# Nanobody mutations against a Desulfovibrio ArsR family regulator

The target is an ArsR family transcriptional regulator from Desulfovibrio, possibly a single domain of it.

Target sequence: MSFQTVLAEDRRLCILRLLSGSPGREANHYVLKTALQSLGHAVSHDVVKGDLAWLDAQGLVATSDKSDVTVATLRAYGQDVADGVASVPGVKRPMPGE

Starting nanobody (VHH), numbered sequentially along the chain: QVQLQESGGGLVQAGGSLRLSCAASGSNIIINVAGWYRQAPGKEREQVAGIFLDGRTFYADSVKGRFTISRDNDTVYLQMNSLKPEDTAVYYCAANIRYRGSGGSGEDYWGQGTQVTVSS

Modelled complex:
Amino acid sequence: MSFQTVLAEDRRLCILRLLSGSPGREANHYVLKTALQSLGHAVSHDVVKGDLAWLDAQGLVATSDKSDVTVATLRAYGQDVADGVASVPGVKRPMPGE
Amino acid sequence: QVQLQESGGGLVQAGGSLRLSCAASGSNIIINVAGWYRQAPGKEREQVAGIFLDGRTFYADSVKGRFTISRDNDTVYLQMNSLKPEDTAVYYCAANIRYRGSGGSGEDYWGQGTQVTVSS
Repeated sequence: MSFQTVLAEDRRLCILRLLSGSPGREANHYVLKTALQSLGHAVSHDVVKGDLAWLDAQGLVATSDKSDVTVATLRAYGQDVADGVASVPGVKRPMPGE
Repeated sequence: QVQLQESGGGLVQAGGSLRLSCAASGSNIIINVAGWYRQAPGKEREQVAGIFLDGRTFYADSVKGRFTISRDNDTVYLQMNSLKPEDTAVYYCAANIRYRGSGGSGEDYWGQGTQVTVSS
């Protein structure tokens, strides 16, 4: 598995955990991009929006687009994955104590 | 151009220890993730350990509890303890690296590899 894949899987877990810790369990892609940068994921807006679309397709988040802003809300299944209770291929499994 | 240079490989008896180092060269670089892969003869290259920019680590199940990865600026270390003959392989440093201010995912770089041989 390439480090680009390792980074993508970790970034998706970071998104789920950021949403879990956000008011209403939601955030827009601009907020997520800034927070991801602090976690070592300095990626473009398009990469973040692509991850959100992918996570939506897996049933982990719900997305809506308004005026080129994507808002993501964490679904119950996404919370289970963020907590390590469930797993989905393409999302890194959280380590105990993370 | 960014380059990765491994050091610290060699021959060691089972139960022994080695410390691998990987130095990344270049100005204004950010290592998004770095770590080690290994390849034994006739086998596929496998991921051994990695460390993210924020210090979070991951390990292959076969090395958990025996190997420790760490980083200091642009240098990544792998402390390998309690070595077993099945750890014999060429160990490759790898990293995803971007230039500071870049918004991209970075690019993957590989070292030339260093031989680790564990005798029984």

All structures and binding effects described here were predicted by computation, not measured.

## G106→R and D108→G

Both mutations fell in the binder's CDR3, where the G106 backbone hydrogen-bonded to target Q4 and D108 lay against target F3 and Q4. The variant was inferior to the starting design by the score and was not kept. It could not be placed reliably on the target. Removing the side chain at 108 or crowding position 106 may have been responsible.

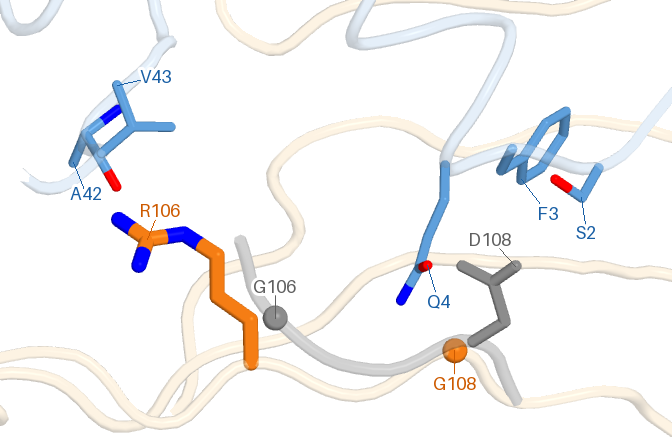
G106→R and D108→G on the earlier pose near target F3, Q4, A42 and V43, with old side chains gray, new ones orange and target residues blue. Only one of the repeated predictions is pictured each time, with dashes for its possible hydrogen bonds; the text follows the consensus of the predictions, so the two can differ.

## N32→I, A95→F and S102→Y

Binder N32 in CDR1 rested on target L7. In CDR3, A95 grazed target F3 and S102 had no lasting contact. This combination was predicted to be deleterious, so the starting design stood. No dependable binding mode emerged, and the contacts did not reveal why.

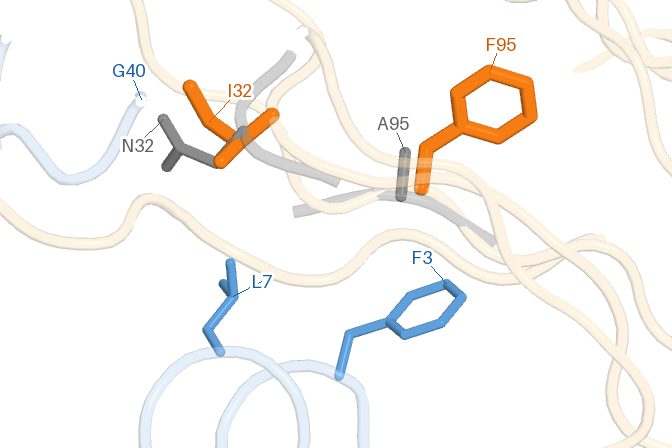
N32→I and A95→F beside target F3, L7 and G40.

## V33→A, G103→D and D108→I

Binder V33 in CDR1 lay against target F3 and L7. In CDR3, G103 shared a backbone hydrogen bond with target S44, and D108 met target F3 and Q4. The variant was computed to be strongly favorable and became the best design so far.

The binder shifted on the target. I108 covered target L7 as well as F3 and Q4, while A33 only brushed target F3, L7 and G40, and D103 brushed target K33. Binder N32 moved from target L7 to G40, binder F52 exchanged target V6 for H41, and binder R98 reached target Q37. Binder Y37 lost its hydrogen bond to the target M1 backbone.

Replacing a carboxylate with a hydrocarbon beside phenylalanine and leucine plausibly helped, and the smaller A33 may have made room. No mutation was tested alone, however.

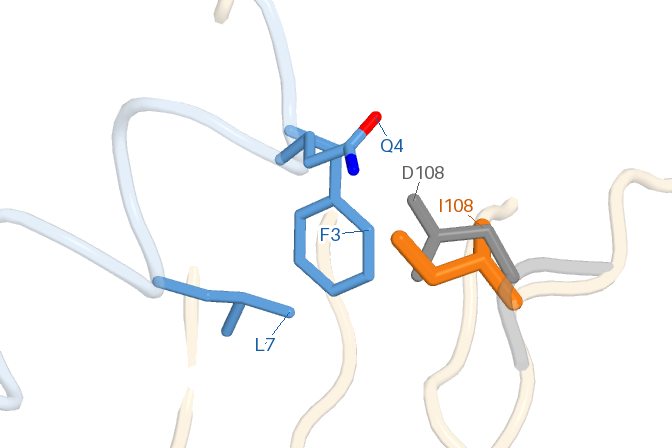
D108→I against target F3, Q4 and L7, with the old binder laid onto the new pose.

## A34→I and F52→H

Binder A34 in CDR1 made slight contact with target F3, and F52 in CDR2 sat against target L7, D10 and H41. By the score, this variant was far inferior to the best design so far. Its placement was uncertain. Histidine may have offered target L7 too little nonpolar surface, or isoleucine may not have fitted at 34.

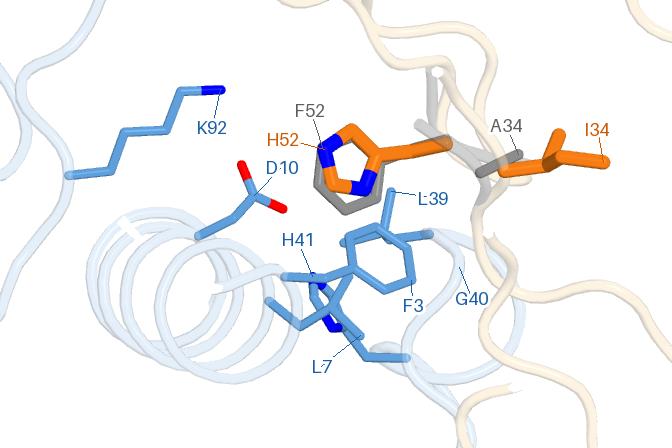
F52→H and A34→I on the earlier pose near target F3, L7, D10 and H41.

## A34→R, A94→G and I108→Y

All three binder residues touched target F3: A34 lightly, A94 at the base of CDR3 more closely, and I108 along with target Q4 and L7. The mutations were predicted to be highly deleterious and were dropped. The model settled on no clear complex. Adding a charge and a large ring while removing a methyl group probably disturbed the fit around F3.

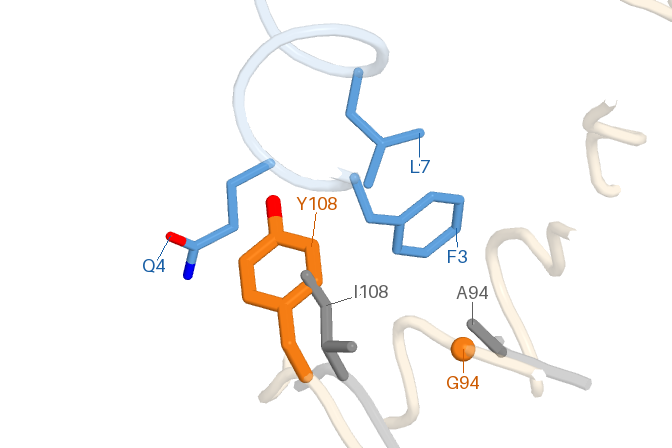
I108→Y and A94→G around target F3, Q4 and L7.

## D54→N and G106→S

Binder D54 in CDR2 leaned on target L39, and G106 by now formed a backbone hydrogen bond with target A42. Although chemically modest, the pair was computed to be very unfavorable. No trustworthy pose resulted. The bond to A42 may depend on a backbone shape that glycine adopts most easily, though losing the charge at 54 could also have mattered.

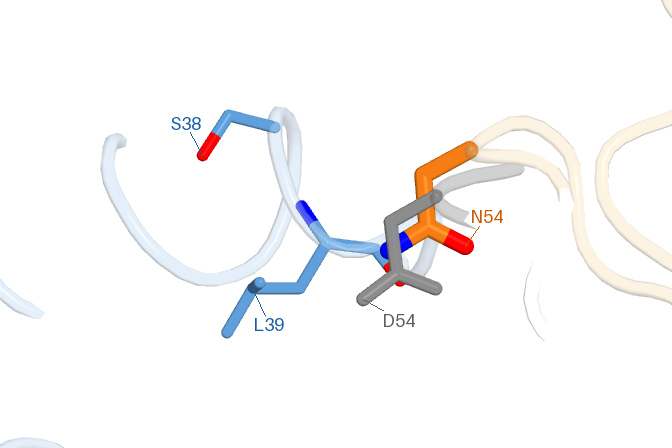
D54→N next to target S38 and L39.

## L53→I and S105→E

Binder L53 in CDR2 skimmed target Q37 through G40, and S105 in CDR3 skimmed target A42 through S44. The variant was superior by the score and replaced the best design so far, carrying both mutations forward.

I53 settled against target G40, while E105 lay along target V43 and S44 and hydrogen-bonded to S44. The longer glutamate probably reached a loop that serine had scarcely engaged, but either mutation could have contributed.

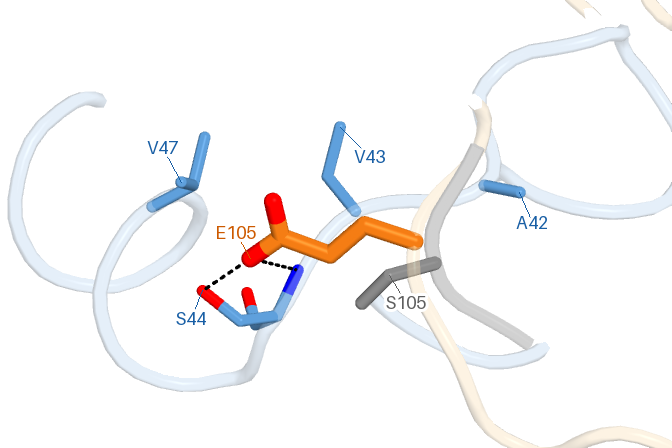
S105→E alongside target A42, V43, S44 and V47.

## D54→R, F58→V and G106→D

In CDR2, binder D54 contacted target L39 and F58 contacted target V6, while G106 held its backbone bond to target A42. The predicted effect was severely deleterious, and the variant was set aside without a credible pose. Glycine 106 had again been replaced, and R54 may also have been unwelcome near binder R56 and target K92, both positively charged.

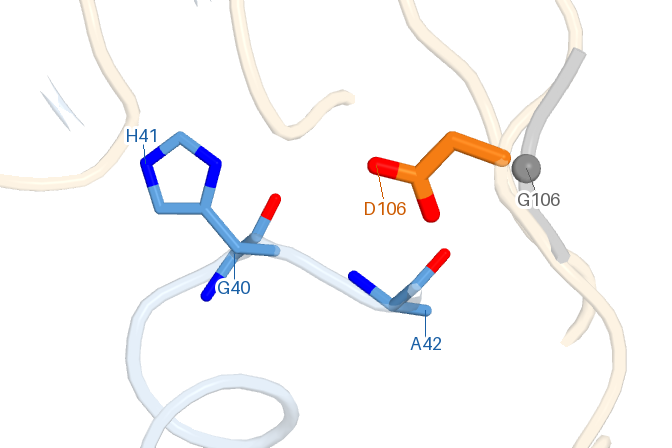
G106→D near target G40, H41 and A42.

## A95→F, G104→A and G106→I

Within CDR3, binder A95 lightly touched target F3, G104 lightly touched target A42, and G106 bonded to the A42 backbone. These mutations proved markedly unfavorable in the computation and were not retained. The binder's position was unresolved. Losing two glycines may have kept the loop from following the target backbone, although the bulk of F95 was another candidate.

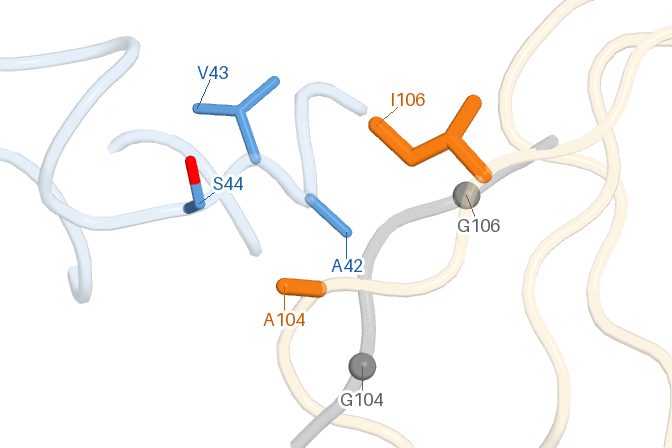
G106→I and G104→A beside target A42, V43 and S44.

## F52→Y and F58→H

In CDR2, binder F52 lay against target L7, D10 and H41, and F58 against target V6. The pair was predicted to be beneficial, and this variant became the best design so far.

Y52 kept target L7 and D10 but not H41. H58 only grazed target K92, and binder framework residue Q47 took up contact with target V6. Tyrosine may suit a site that is partly nonpolar and partly charged, but no new hydrogen bond appeared, and the contacts did not clearly explain the gain.

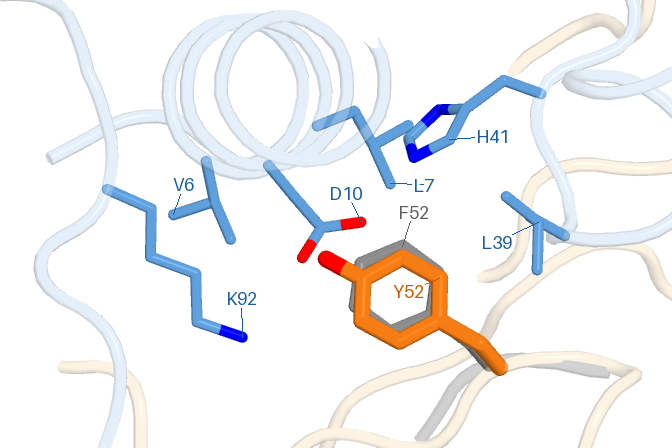
F52→Y among target V6, L7, D10 and H41.

## Y52→R and N96→V

Binder Y52 contacted target L7 and D10, and N96 in CDR3 also rested on target L7. This variant was much inferior by the score and yielded no reliable complex. Arginine might in principle pair with D10, but binder R56 already did so, and the ring against L7 may have been worth more.

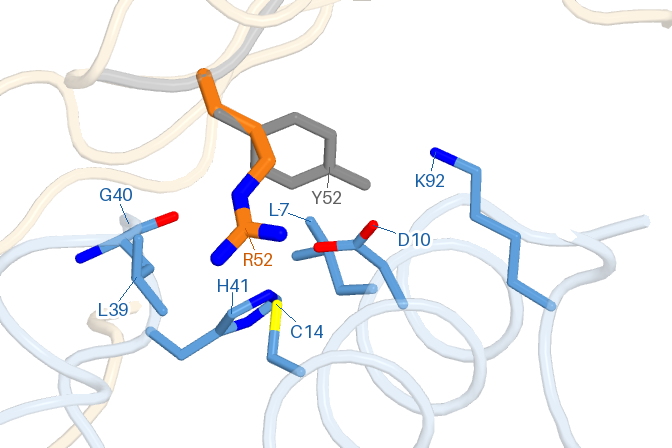
Y52→R on the earlier pose near target L7, D10, C14 and K92.

## I53→W and A94→M

Binder I53 by this stage made only glancing contact with target Q37 through G40, and A94 sat against target F3. The computed outcome was strongly unfavorable, leaving the best design so far unchanged. The pose was indeterminate. Both replacements were larger, and methionine in particular may have taken space needed by F3.

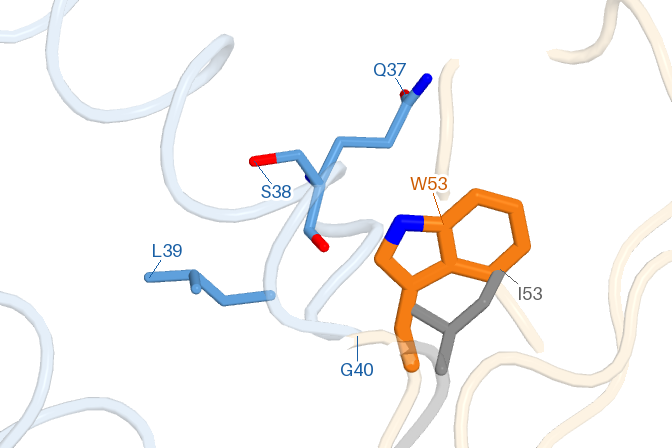
I53→W on the earlier pose beside target Q37, S38, L39 and G40.

## N96→G and I108→L

In CDR3, binder N96 touched target L7, and I108 spanned target F3, Q4 and L7. Together the mutations were predicted to be highly deleterious. No convincing arrangement was found. Glycine removed a side chain from beside L7, and leucine branches differently from isoleucine, so either could have loosened the fit.

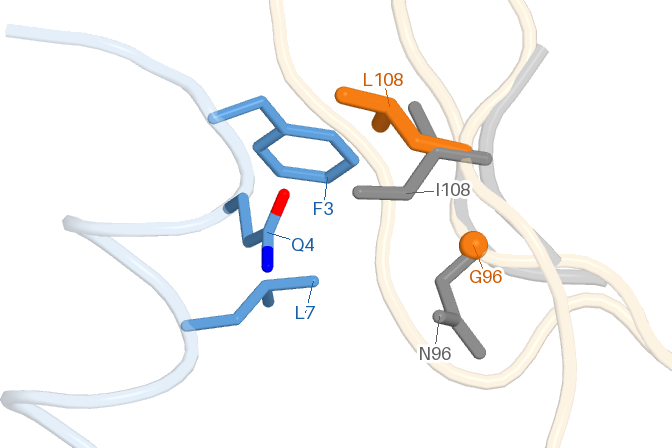
I108→L and N96→G on the earlier pose around target F3, Q4 and L7.

## Y52→V, I53→L and R98→H

Binder Y52 met target L7 and D10, I53 brushed target Q37 through G40, and R98 in CDR3 lay against target Q37. The score placed this variant as far inferior, and its pose was unreliable. Leucine at 53 had been tolerated earlier, which suggested that the shorter side chains at 52 or 98 were the likelier cause.

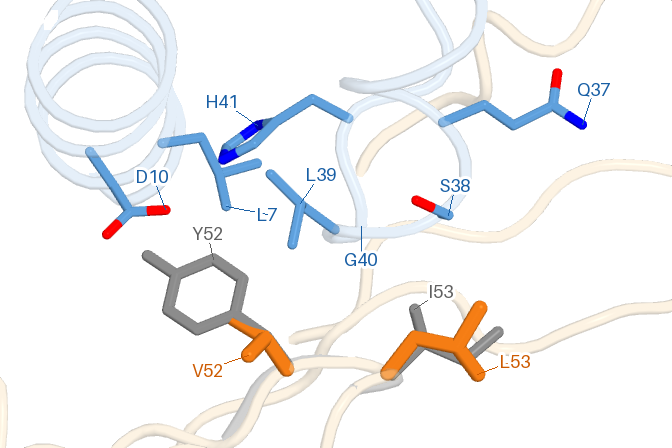
Y52→V and I53→L on the earlier pose near target L7, D10, Q37 and G40.

## Y52→T and E105→T

Binder Y52 rested on target L7 and D10. E105 lay along target V43 and S44, hydrogen-bonding to both the side chain and the backbone of S44. A large unfavorable effect was computed, and the variant was discarded without a well-defined pose. Threonine was probably too short to reproduce either set of contacts.

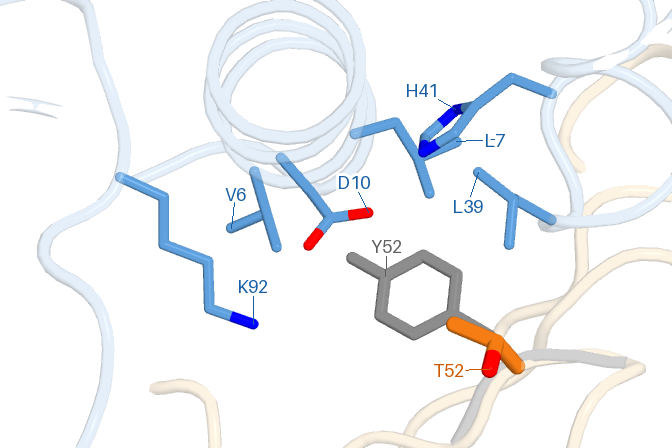
Y52→T on the earlier pose near target V6, L7, D10 and H41.

## I53→L, D54→S and E105→D

Binder I53 grazed target Q37 through G40, D54 contacted target L39, and E105 lay against target V43 while bonding to S44. The variant was predicted to be strongly deleterious and was not kept. The model could not place it with confidence. Aspartate preserved the charge at 105 but may have lacked the reach. Since serine had once been tolerated there, the loss of D54 was also suspect.

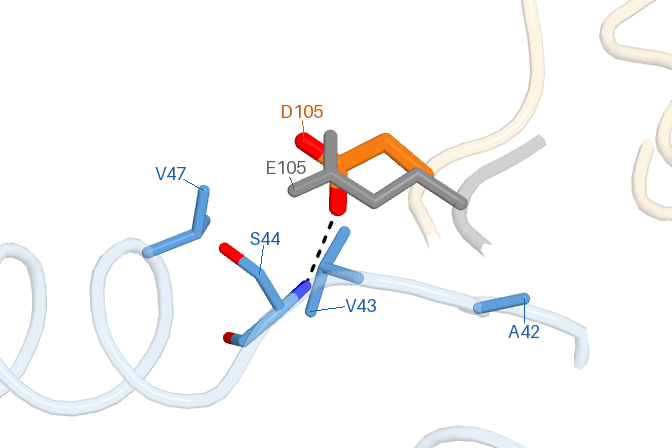
E105→D beside target A42, V43, S44 and V47.

## The resulting design and what the target favors

The best design overall came from the F52→Y and F58→H variant and also carried V33→A, L53→I, G103→D, S105→E and D108→I. It was far superior to the start by the score, with a confidently predicted interface.

Final sequence: QVQLQESGGGLVQAGGSLRLSCAASGSNIIINAAGWYRQAPGKEREQVAGIYIDGRTHYADSVKGRFTISRDNDTVYLQMNSLKPEDTAVYYCAANIRYRGSDGEGEIYWGQGTQVTVSS

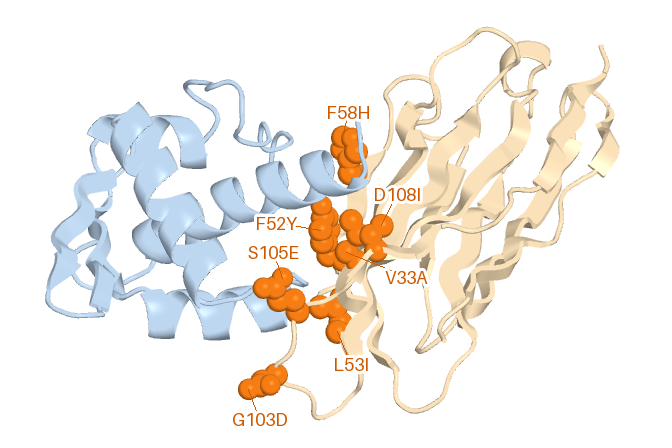
The whole final complex, with the target pale blue, the binder pale orange and side chains that differ from the start as orange spheres.

The predictions favored close, largely nonpolar coverage of the target helix bearing F3, Q4, V6 and L7. Binder I108 spanned F3, Q4 and L7, with binder Y37 and a small A94 against F3, N96 against L7 and Q47 against V6. Beside target L7 and D10, they favored phenylalanine or tyrosine at binder position 52. Binder R56 supplied a salt bridge to target D10 and a hydrogen bond to the target L39 backbone, despite lying near the like charge of target K92.

Along target Q37 through S44, the favored design placed binder R98 on Q37, D54 on L39 and N32 on G40. Its glycine at 106 bonded to the target A42 backbone, and a long hydrogen-bond acceptor, E105, engaged target V43 and S44.

The predictions disfavored variants that replaced binder G106, D54, N96 or I108, put histidine, arginine or a small residue at 52, shortened E105, or added bulk at 34, 94 or 95 near target F3. Every variant combined mutations, so these preferences remain inferences about individual positions.